Side-chain changes in an antibody Fv against a Streptomyces DUF6193 protein

The starting design is an antibody Fv modelled against a DUF6193 family natural product biosynthesis protein from Streptomyces, or possibly one domain of it. All structures and binding effects here are computed predictions, with no experimental measurement behind them.

Target: HPPMRTREEEWNVILGEYKPPHLPDSRATEEMWRLLSAAYNNPTFRALYPSISTWSLTVSDADSFADIKDELPAVSATSGEYRVLAWPYREGVCLFLTSDPAEAVEFAAELIEARRADTSEGRP

Starting design: VH: QVQLVQSGAEVKKPGSSVKVSCKASGGTFSTYYVHWVRQAPGQGLEWIGRIFPLYDYANYNQKFKGRATITADKSTSTAYMELSSLRSEDTAVYYCARGGEWSPYSPEYWGQGTLVTVSS VL: QIQLTQSPSSLSASVGDRVTITCSASSSVSVLYWYQQKPGKAPKAWIYYTSNLESGVPSRFSGSGSGTDYTLTISSLQPEDFATYYCQQGYGRSWTFGGGTKVEIK

Modelled complex:
Amino acid sequence: HPPMRTREEEWNVILGEYKPPHLPDSRATEEMWRLLSAAYNNPTFRALYPSISTWSLTVSDADSFADIKDELPAVSATSGEYRVLAWPYREGVCLFLTSDPAEAVEFAAELIEARRADTSEGRP
Amino acid sequence: QVQLVQSGAEVKKPGSSVKVSCKASGGTFSTYYVHWVRQAPGQGLEWIGRIFPLYDYANYNQKFKGRATITADKSTSTAYMELSSLRSEDTAVYYCARGGEWSPYSPEYWGQGTLVTVSS
Amino acid sequence: QIQLTQSPSSLSASVGDRVTITCSASSSVSVLYWYQQKPGKAPKAWIYYTSNLESGVPSRFSGSGSGTDYTLTISSLQPEDFATYYCQQGYGRSWTFGGGTKVEIK
Repeated sequence: HPPMRTREEEWNVILGEYKPPHLPDSRATEEMWRLLSAAYNNPTFRALYPSISTWSLTVSDADSFADIKDELPAVSATSGEYRVLAWPYREGVCLFLTSDPAEAVEFAAELIEARRADTSEGRP
Repeated sequence: QVQLVQSGAEVKKPGSSVKVSCKASGGTFSTYYVHWVRQAPGQGLEWIGRIFPLYDYANYNQKFKGRATITADKSTSTAYMELSSLRSEDTAVYYCARGGEWSPYSPEYWGQGTLVTVSS
Repeated sequence: QIQLTQSPSSLSASVGDRVTITCSASSSVSVLYWYQQKPGKAPKAWIYYTSNLESGVPSRFSGSGSGTDYTLTISSLQPEDFATYYCQQGYGRSWTFGGGTKVEIK
């Protein structure tokens, strides 16, 4: 039963998996690297635990998937576009579409901050 | 079947505010955008802004930032648009519209419209 | 903010005519939407994702385009098609509508 990674450790693992140079070099991997770099530079995202599935970045207050209760958006990278998806992201509405990963991250961060303020569950 | 029913027509004086309501029925409210669009007499469509009720998050056309406030009450499935510091050029029919299941960026369902007349 | 320019702003046509309306974006968009509006009525969603017809829209309507240039075509104009058509884009943080194209009876 290994110890859980800290939030910063989880970011370092995920960033390391996508950091150039890639082998093999692919557009999808480069698009994901750009997304993760933008997200790590965003204070709202950096304060959350990252997870990646199927070219989509999700974040949570919880350090395990079983504890996720905050209904946060995801950011997906596909074919040169970045989509901000509503929770639950596999079924969720596309809320924002852009070719700029920093813009997608900023939009998603604003949603996250609005959601957390609305629930008022121990966070400003 | 999704339906959007708006509040009735209003006559306002310059400098005052108006708040238009939009009650949704026949579908899920919290997980779709509600948009506000206006149309001045003889003019085209103008997007004011939108709200995503689940996240209580509104976006505005820059033209209306500072004057428009869009809110939602999930418990009543009702969205609101308030426009302050009214001027005669704000005379228009104000529509609410909800995104569709197949085209969430494109409002598929429209309210009947609310005429707001601003005159001295 | 991406601006949409529709052309022509109005046109007169006869029943049976082929009508083409264009919508040009100030910068590239991924998809475009079209609405039909008749006087005194709310707009109706007509074409989504550039080329897909909404439910109940007749097959004489079609949409096409990519990048900055998009078209709506009516292959054989019918009496119920006289209306104003608007294009719309939702790329980024704000939506933009084109100025509209009024299709009138000749």

Numbering runs sequentially along each chain and follows no antibody scheme. Heavy-chain Tyr33 and Tyr105 and light-chain Tyr91 and Gly92 lie along the target strand from Leu95 to Thr98. Heavy-chain Tyr57 and light-chain Arg93 meet a target helix around Phe107 and Glu110, while heavy-chain Tyr55 sits between that helix and the target loops carrying Glu71 and Trp87. This design is the first baseline, the best design so far against which a trial is judged.

1. What happens when heavy-chain Y55F removes a hydroxyl from CDR-H2? Predicted binding is reduced. Tyr55 hydrogen-bonds to the backbone of target Glu71 and Trp87 and nestles among target Leu72, Pro73, Ala86, Leu95, Leu111 and Arg115. Phenylalanine keeps the ring but has no side-chain group for such bonds, so the hydroxyl probably anchors this position. The variant cannot be placed reliably, leaving its own contacts unknown, and Tyr55 stays.

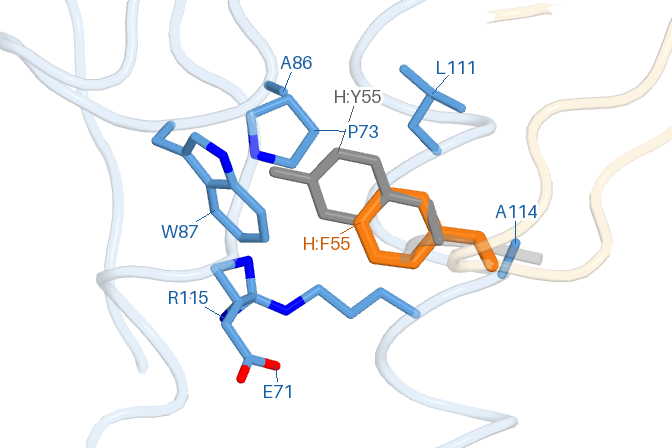
Heavy-chain Y55F, with the old side chain gray, the new one orange, and target Glu71, Pro73, Ala86, Trp87, Leu111, Ala114 and Arg115 blue. Each close-up shows one of several predicted models, with close polar atoms joined by dashes; the text goes by what most predictions agree on, which may be fewer bonds.

2. What if heavy-chain Y55F is joined by light-chain R93D in CDR-L3? The pair is predicted to be deleterious, and the baseline stands. Arg93 rests against target Phe96 and Phe107 and forms a salt bridge with target Glu110. Aspartate would bring a negative charge toward that glutamate. Repulsion is plausible, but the variant's position is uncertain and Y55F alone could account for the loss.

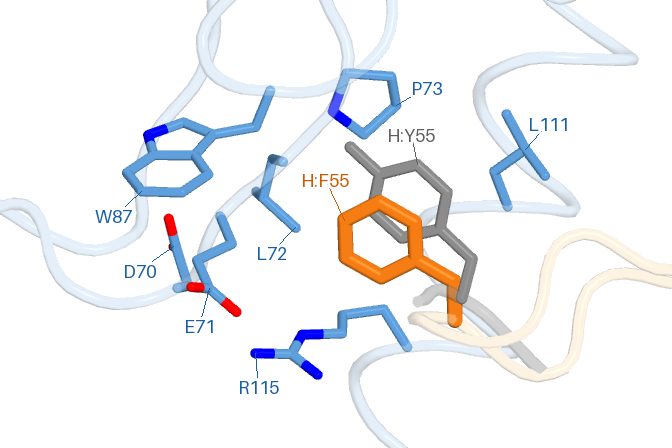
Heavy-chain Y55F, laid onto the baseline pose near target Glu71, Trp87 and Arg115.

3. How does heavy-chain Y55F fare alongside light-chain R93F? Predicted binding is reduced, and neither change is kept. A phenyl ring could in principle suit target Phe96 and Phe107, but it cannot replace the arginine's salt bridge. No dependable model of the complex shows whether the rings meet.

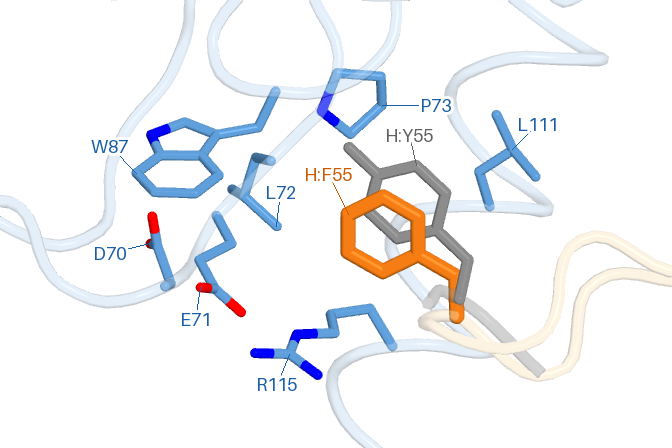
Heavy-chain Y55F, superimposed on the baseline pose beside target Asp70, Glu71, Pro73 and Trp87.

4. What follows from heavy-chain Y33M and Y55F with light-chain R93V? This combination is predicted to be deleterious and is set aside. Tyr33, in CDR-H1, lies against target Leu95 and hydrogen-bonds to its backbone. Methionine lacks the hydroxyl and valine lacks arginine's charge, so all three changes remove polar groups from the interface. With no settled placement for the variant and no separate test of Y33M or R93V, the cost cannot be divided among them.

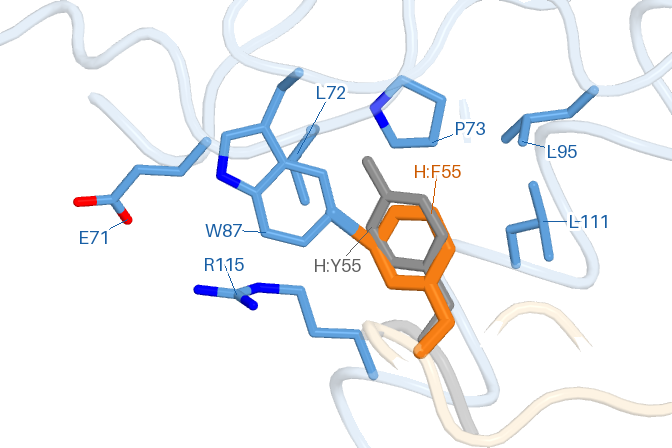
Heavy-chain Y55F among target Glu71, Trp87, Leu95, Leu111 and Arg115.

5. And if heavy-chain Y55F comes with light-chain G92T and R93G? The result is reduced predicted binding, so the starting design remains the baseline. Gly92 makes a backbone-to-backbone hydrogen bond with target Leu97. A branched threonine might disturb that close approach, while glycine at 93 gives up the arginine's side-chain contacts. The variant's geometry is unresolved, however, and Y55F again clouds the comparison.

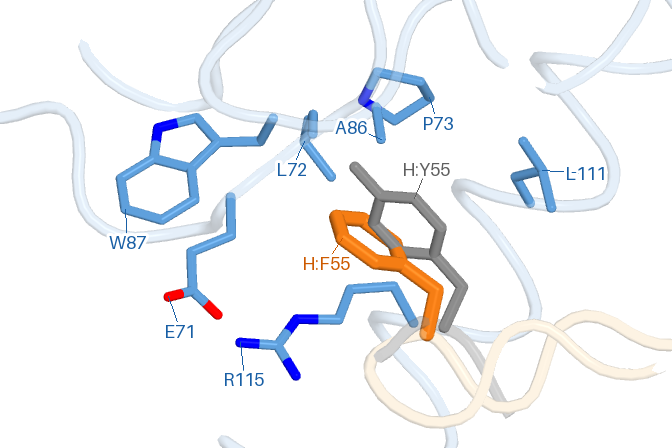
Heavy-chain Y55F, overlaid on the baseline pose with target Glu71, Ala86, Trp87 and Arg115.

6. What do heavy-chain T31D and D56G do together? Predicted binding is improved, and both enter the baseline. In CDR-H1, Thr31 only grazes target Val93, whereas Asp31 lies against target Trp87. In CDR-H2, Asp56 presses on target Asp118, putting two negative charges together, whereas Gly56 makes no lasting contact. Nearby, heavy-chain Leu54 gains contact with target Trp87 and loses a backbone hydrogen bond to target Arg115. Relief of repulsion is a reasonable explanation, though neither change is tested alone.

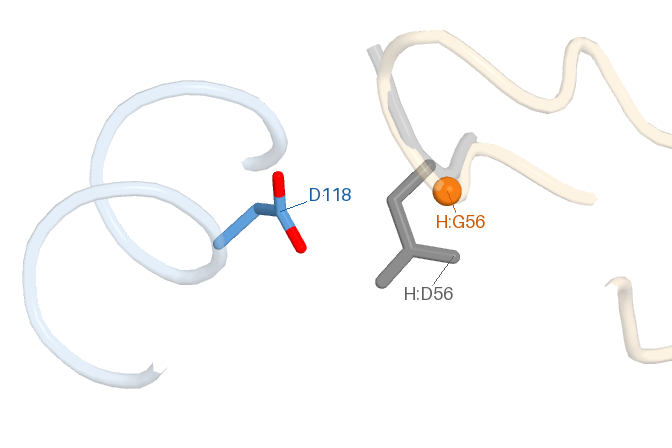
Heavy-chain D56G beside target Asp118.

7. How does the design respond to heavy-chain G99R, S106G and E108F, all in CDR-H3? They are predicted to be strongly deleterious and are dropped. None of the original residues touches the target consistently, and the variant has no trustworthy placement, so contacts do not explain the loss. Moving glycines and adding bulk may reshape the loop that presents heavy-chain Tyr105 to the target strand.

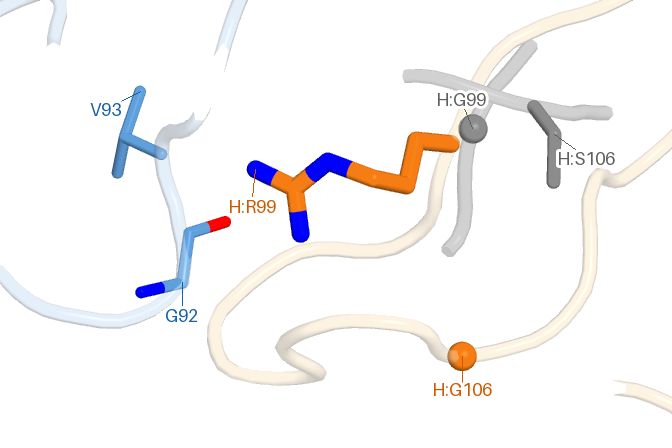
Heavy-chain G99R and S106G, laid onto the baseline pose near target Gly92 and Val93.

8. What about heavy-chain P104S, in the same loop? The change is predicted to be beneficial and is carried forward. Pro104 only brushes target Cys94, while Ser104 hydrogen-bonds to its backbone. Serine offers a hydroxyl and a backbone NH, both absent from proline, which probably suits the accessible target backbone here. Elsewhere, heavy-chain Asp31 trades its contact with target Trp87 for a salt bridge with target Arg90, which may also contribute.

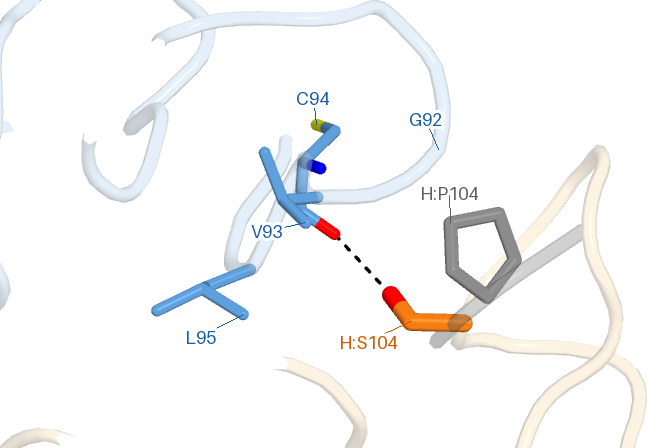
Heavy-chain P104S with target Gly92, Val93, Cys94 and Leu95.

9. Where does heavy-chain Y55F lead when paired with light-chain S30N? Predicted binding is greatly reduced, and the baseline holds. Tyr55 again loses the hydroxyl suited to the backbone of target Glu71 and Trp87. Ser30, in CDR-L1, has only a glancing contact with target Glu81, and the model is too uncertain to place asparagine. Because the baseline has moved since trial 1, the larger loss cannot simply be assigned to S30N.

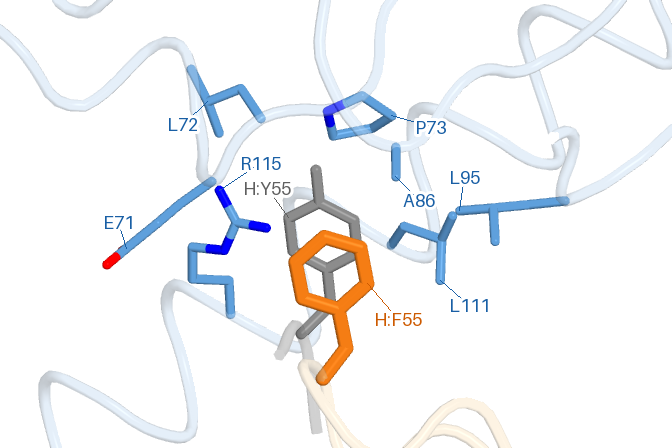
Heavy-chain Y55F amid target Glu71, Pro73, Ala86, Leu95 and Arg115.

10. What does light-chain G92Y do by itself? It is predicted to be strongly deleterious, so glycine stays. In this baseline, light-chain Gly92 just reaches target Phe96 and Leu97. The variant yields no reliable complex, but there may be too little room for a ring beside the strand, or CDR-L3 may need a backbone shape that glycine adopts easily. A light contact need not mean spare space.

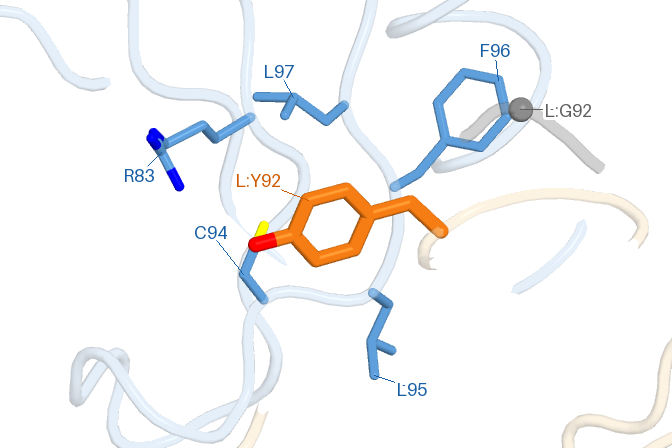
Light-chain G92Y, overlaid on the baseline pose near target Arg83, Phe96 and Leu97.

11. What comes of replacing two tyrosines through heavy-chain Y57I and light-chain Y91T? Predicted binding is sharply reduced, and the pair is rejected. Tyr57, in CDR-H2, covers Phe107, Glu110, Leu111 and Ala114 on the target helix and hydrogen-bonds to Glu110. Tyr91, in CDR-L3, leans on target Leu97. Shorter, branched side chains may cover these surfaces poorly, and isoleucine cannot supply that hydrogen bond. The new contacts are undetermined, and either change could be responsible.

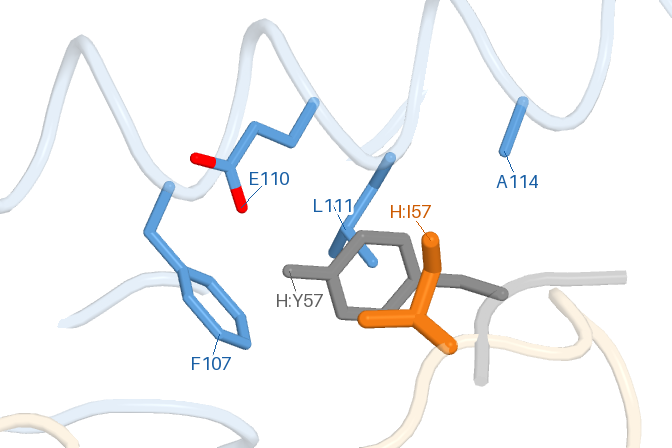
Heavy-chain Y57I facing target Phe107, Glu110, Leu111 and Ala114.

12. How does valine compare with serine in heavy-chain S104V? The change is predicted to be deleterious, and Ser104 remains. Valine makes nonpolar contact with target Val93 and Cys94 but loses the hydrogen bond to the Cys94 backbone. Since serine outranks both proline and valine, this position appears to prefer a small polar side chain to extra hydrophobic contact.

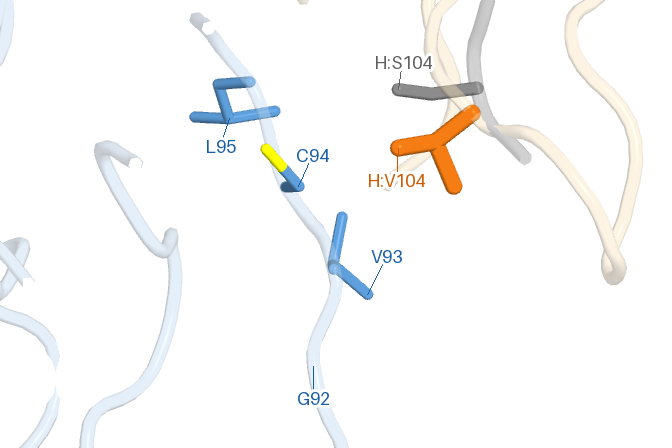
Heavy-chain S104V next to target Gly92, Val93, Cys94 and Leu95.

13. What is the effect of a smaller ring, through heavy-chain Y57H? Predicted binding is improved, and His57 joins the baseline. Histidine touches the same target helix residues as tyrosine and keeps the hydrogen bond to Glu110, as a polar ring can and isoleucine cannot. Light-chain Tyr91 and Gly92 regain hydrogen bonds to the backbone of target Ser99 and Leu97, respectively. Those bonds also appear in the unfavorable trial 12, so the contacts do not fully explain the gain.

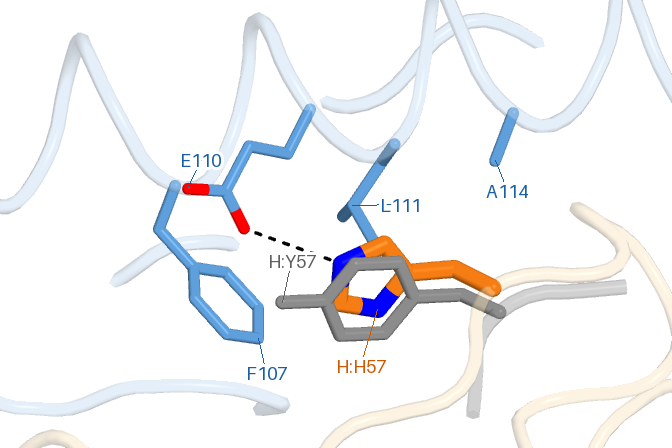
Heavy-chain Y57H against target Phe107, Glu110, Leu111 and Ala114.

14. What happens with heavy-chain L54Y, W102Y and Y105L at once? The set is predicted to be beneficial, and all three are kept. In CDR-H2, Leu54 offers only a backbone hydrogen bond to target Arg115. Tyr54 keeps it, lies against target Glu71, Trp87 and Arg115, and adds hydrogen bonds to Arg115 and the Glu71 backbone. In CDR-H3, Trp102 skims target Gly92, while Tyr102 has no persistent contact. Leu105 gives up tyrosine's hydrogen bonds to the backbone of target Phe96 and Leu97 and fits against target Cys94, Leu95 and Leu97. The broader reach of Tyr54 is suggestive, but no change can be credited alone.

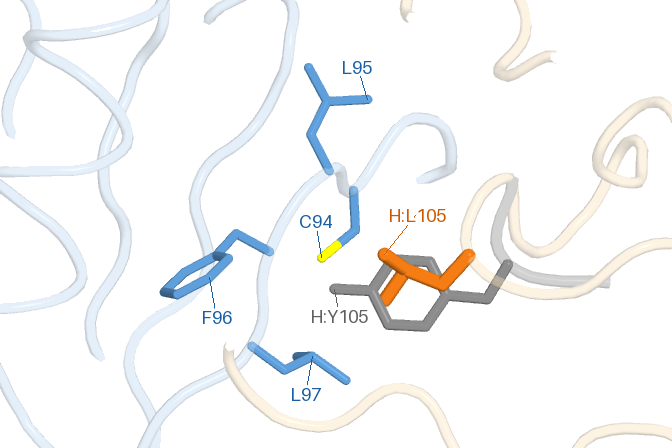
Heavy-chain Y105L along target Cys94, Leu95, Phe96 and Leu97.

The design from trial 14 is the best overall, with a confidently modelled interface and predicted binding greatly improved over the start. It carries heavy-chain T31D, L54Y, D56G, Y57H, W102Y, P104S and Y105L, with the light chain unchanged.

Final design: VH: QVQLVQSGAEVKKPGSSVKVSCKASGGTFSDYYVHWVRQAPGQGLEWIGRIFPYYGHANYNQKFKGRATITADKSTSTAYMELSSLRSEDTAVYYCARGGEYSSLSPEYWGQGTLVTVSS VL: QIQLTQSPSSLSASVGDRVTITCSASSSVSVLYWYQQKPGKAPKAWIYYTSNLESGVPSRFSGSGSGTDYTLTISSLQPEDFATYYCQQGYGRSWTFGGGTKVEIK

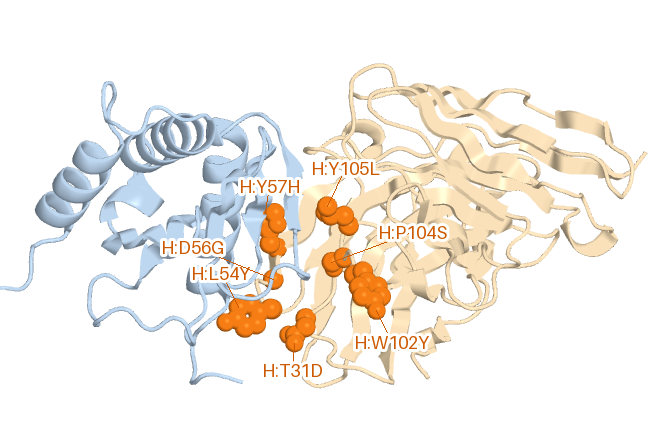
The whole final complex, with the target pale blue, the binder pale orange and side chains that differ from the start as orange spheres.

What, then, does this target want? Around its helix and neighboring loops, the predictions favor rings that also hydrogen-bond: heavy-chain Tyr55 most clearly, His57 facing target Glu110, and Tyr54 as part of a combined change. Along its strand, they favor a small polar serine at heavy-chain 104, although its bond is not among the final contacts, and glycine at light-chain 92. The best model also covers this strand with heavy-chain Tyr33, Phe52 and Leu105 and light-chain Tyr91, and pairs light-chain Arg93 with target Glu110, though none of these is tested alone.

The predictions weigh against removing the heavy-chain Tyr55 hydroxyl or putting a large ring at light-chain 92. Less directly, from grouped changes, they discourage an acidic side chain beside target Asp118, replacing the rings at both heavy-chain 57 and light-chain 91 with branched side chains, and assuming that CDR-H3 residues are free to vary because they do not touch the target.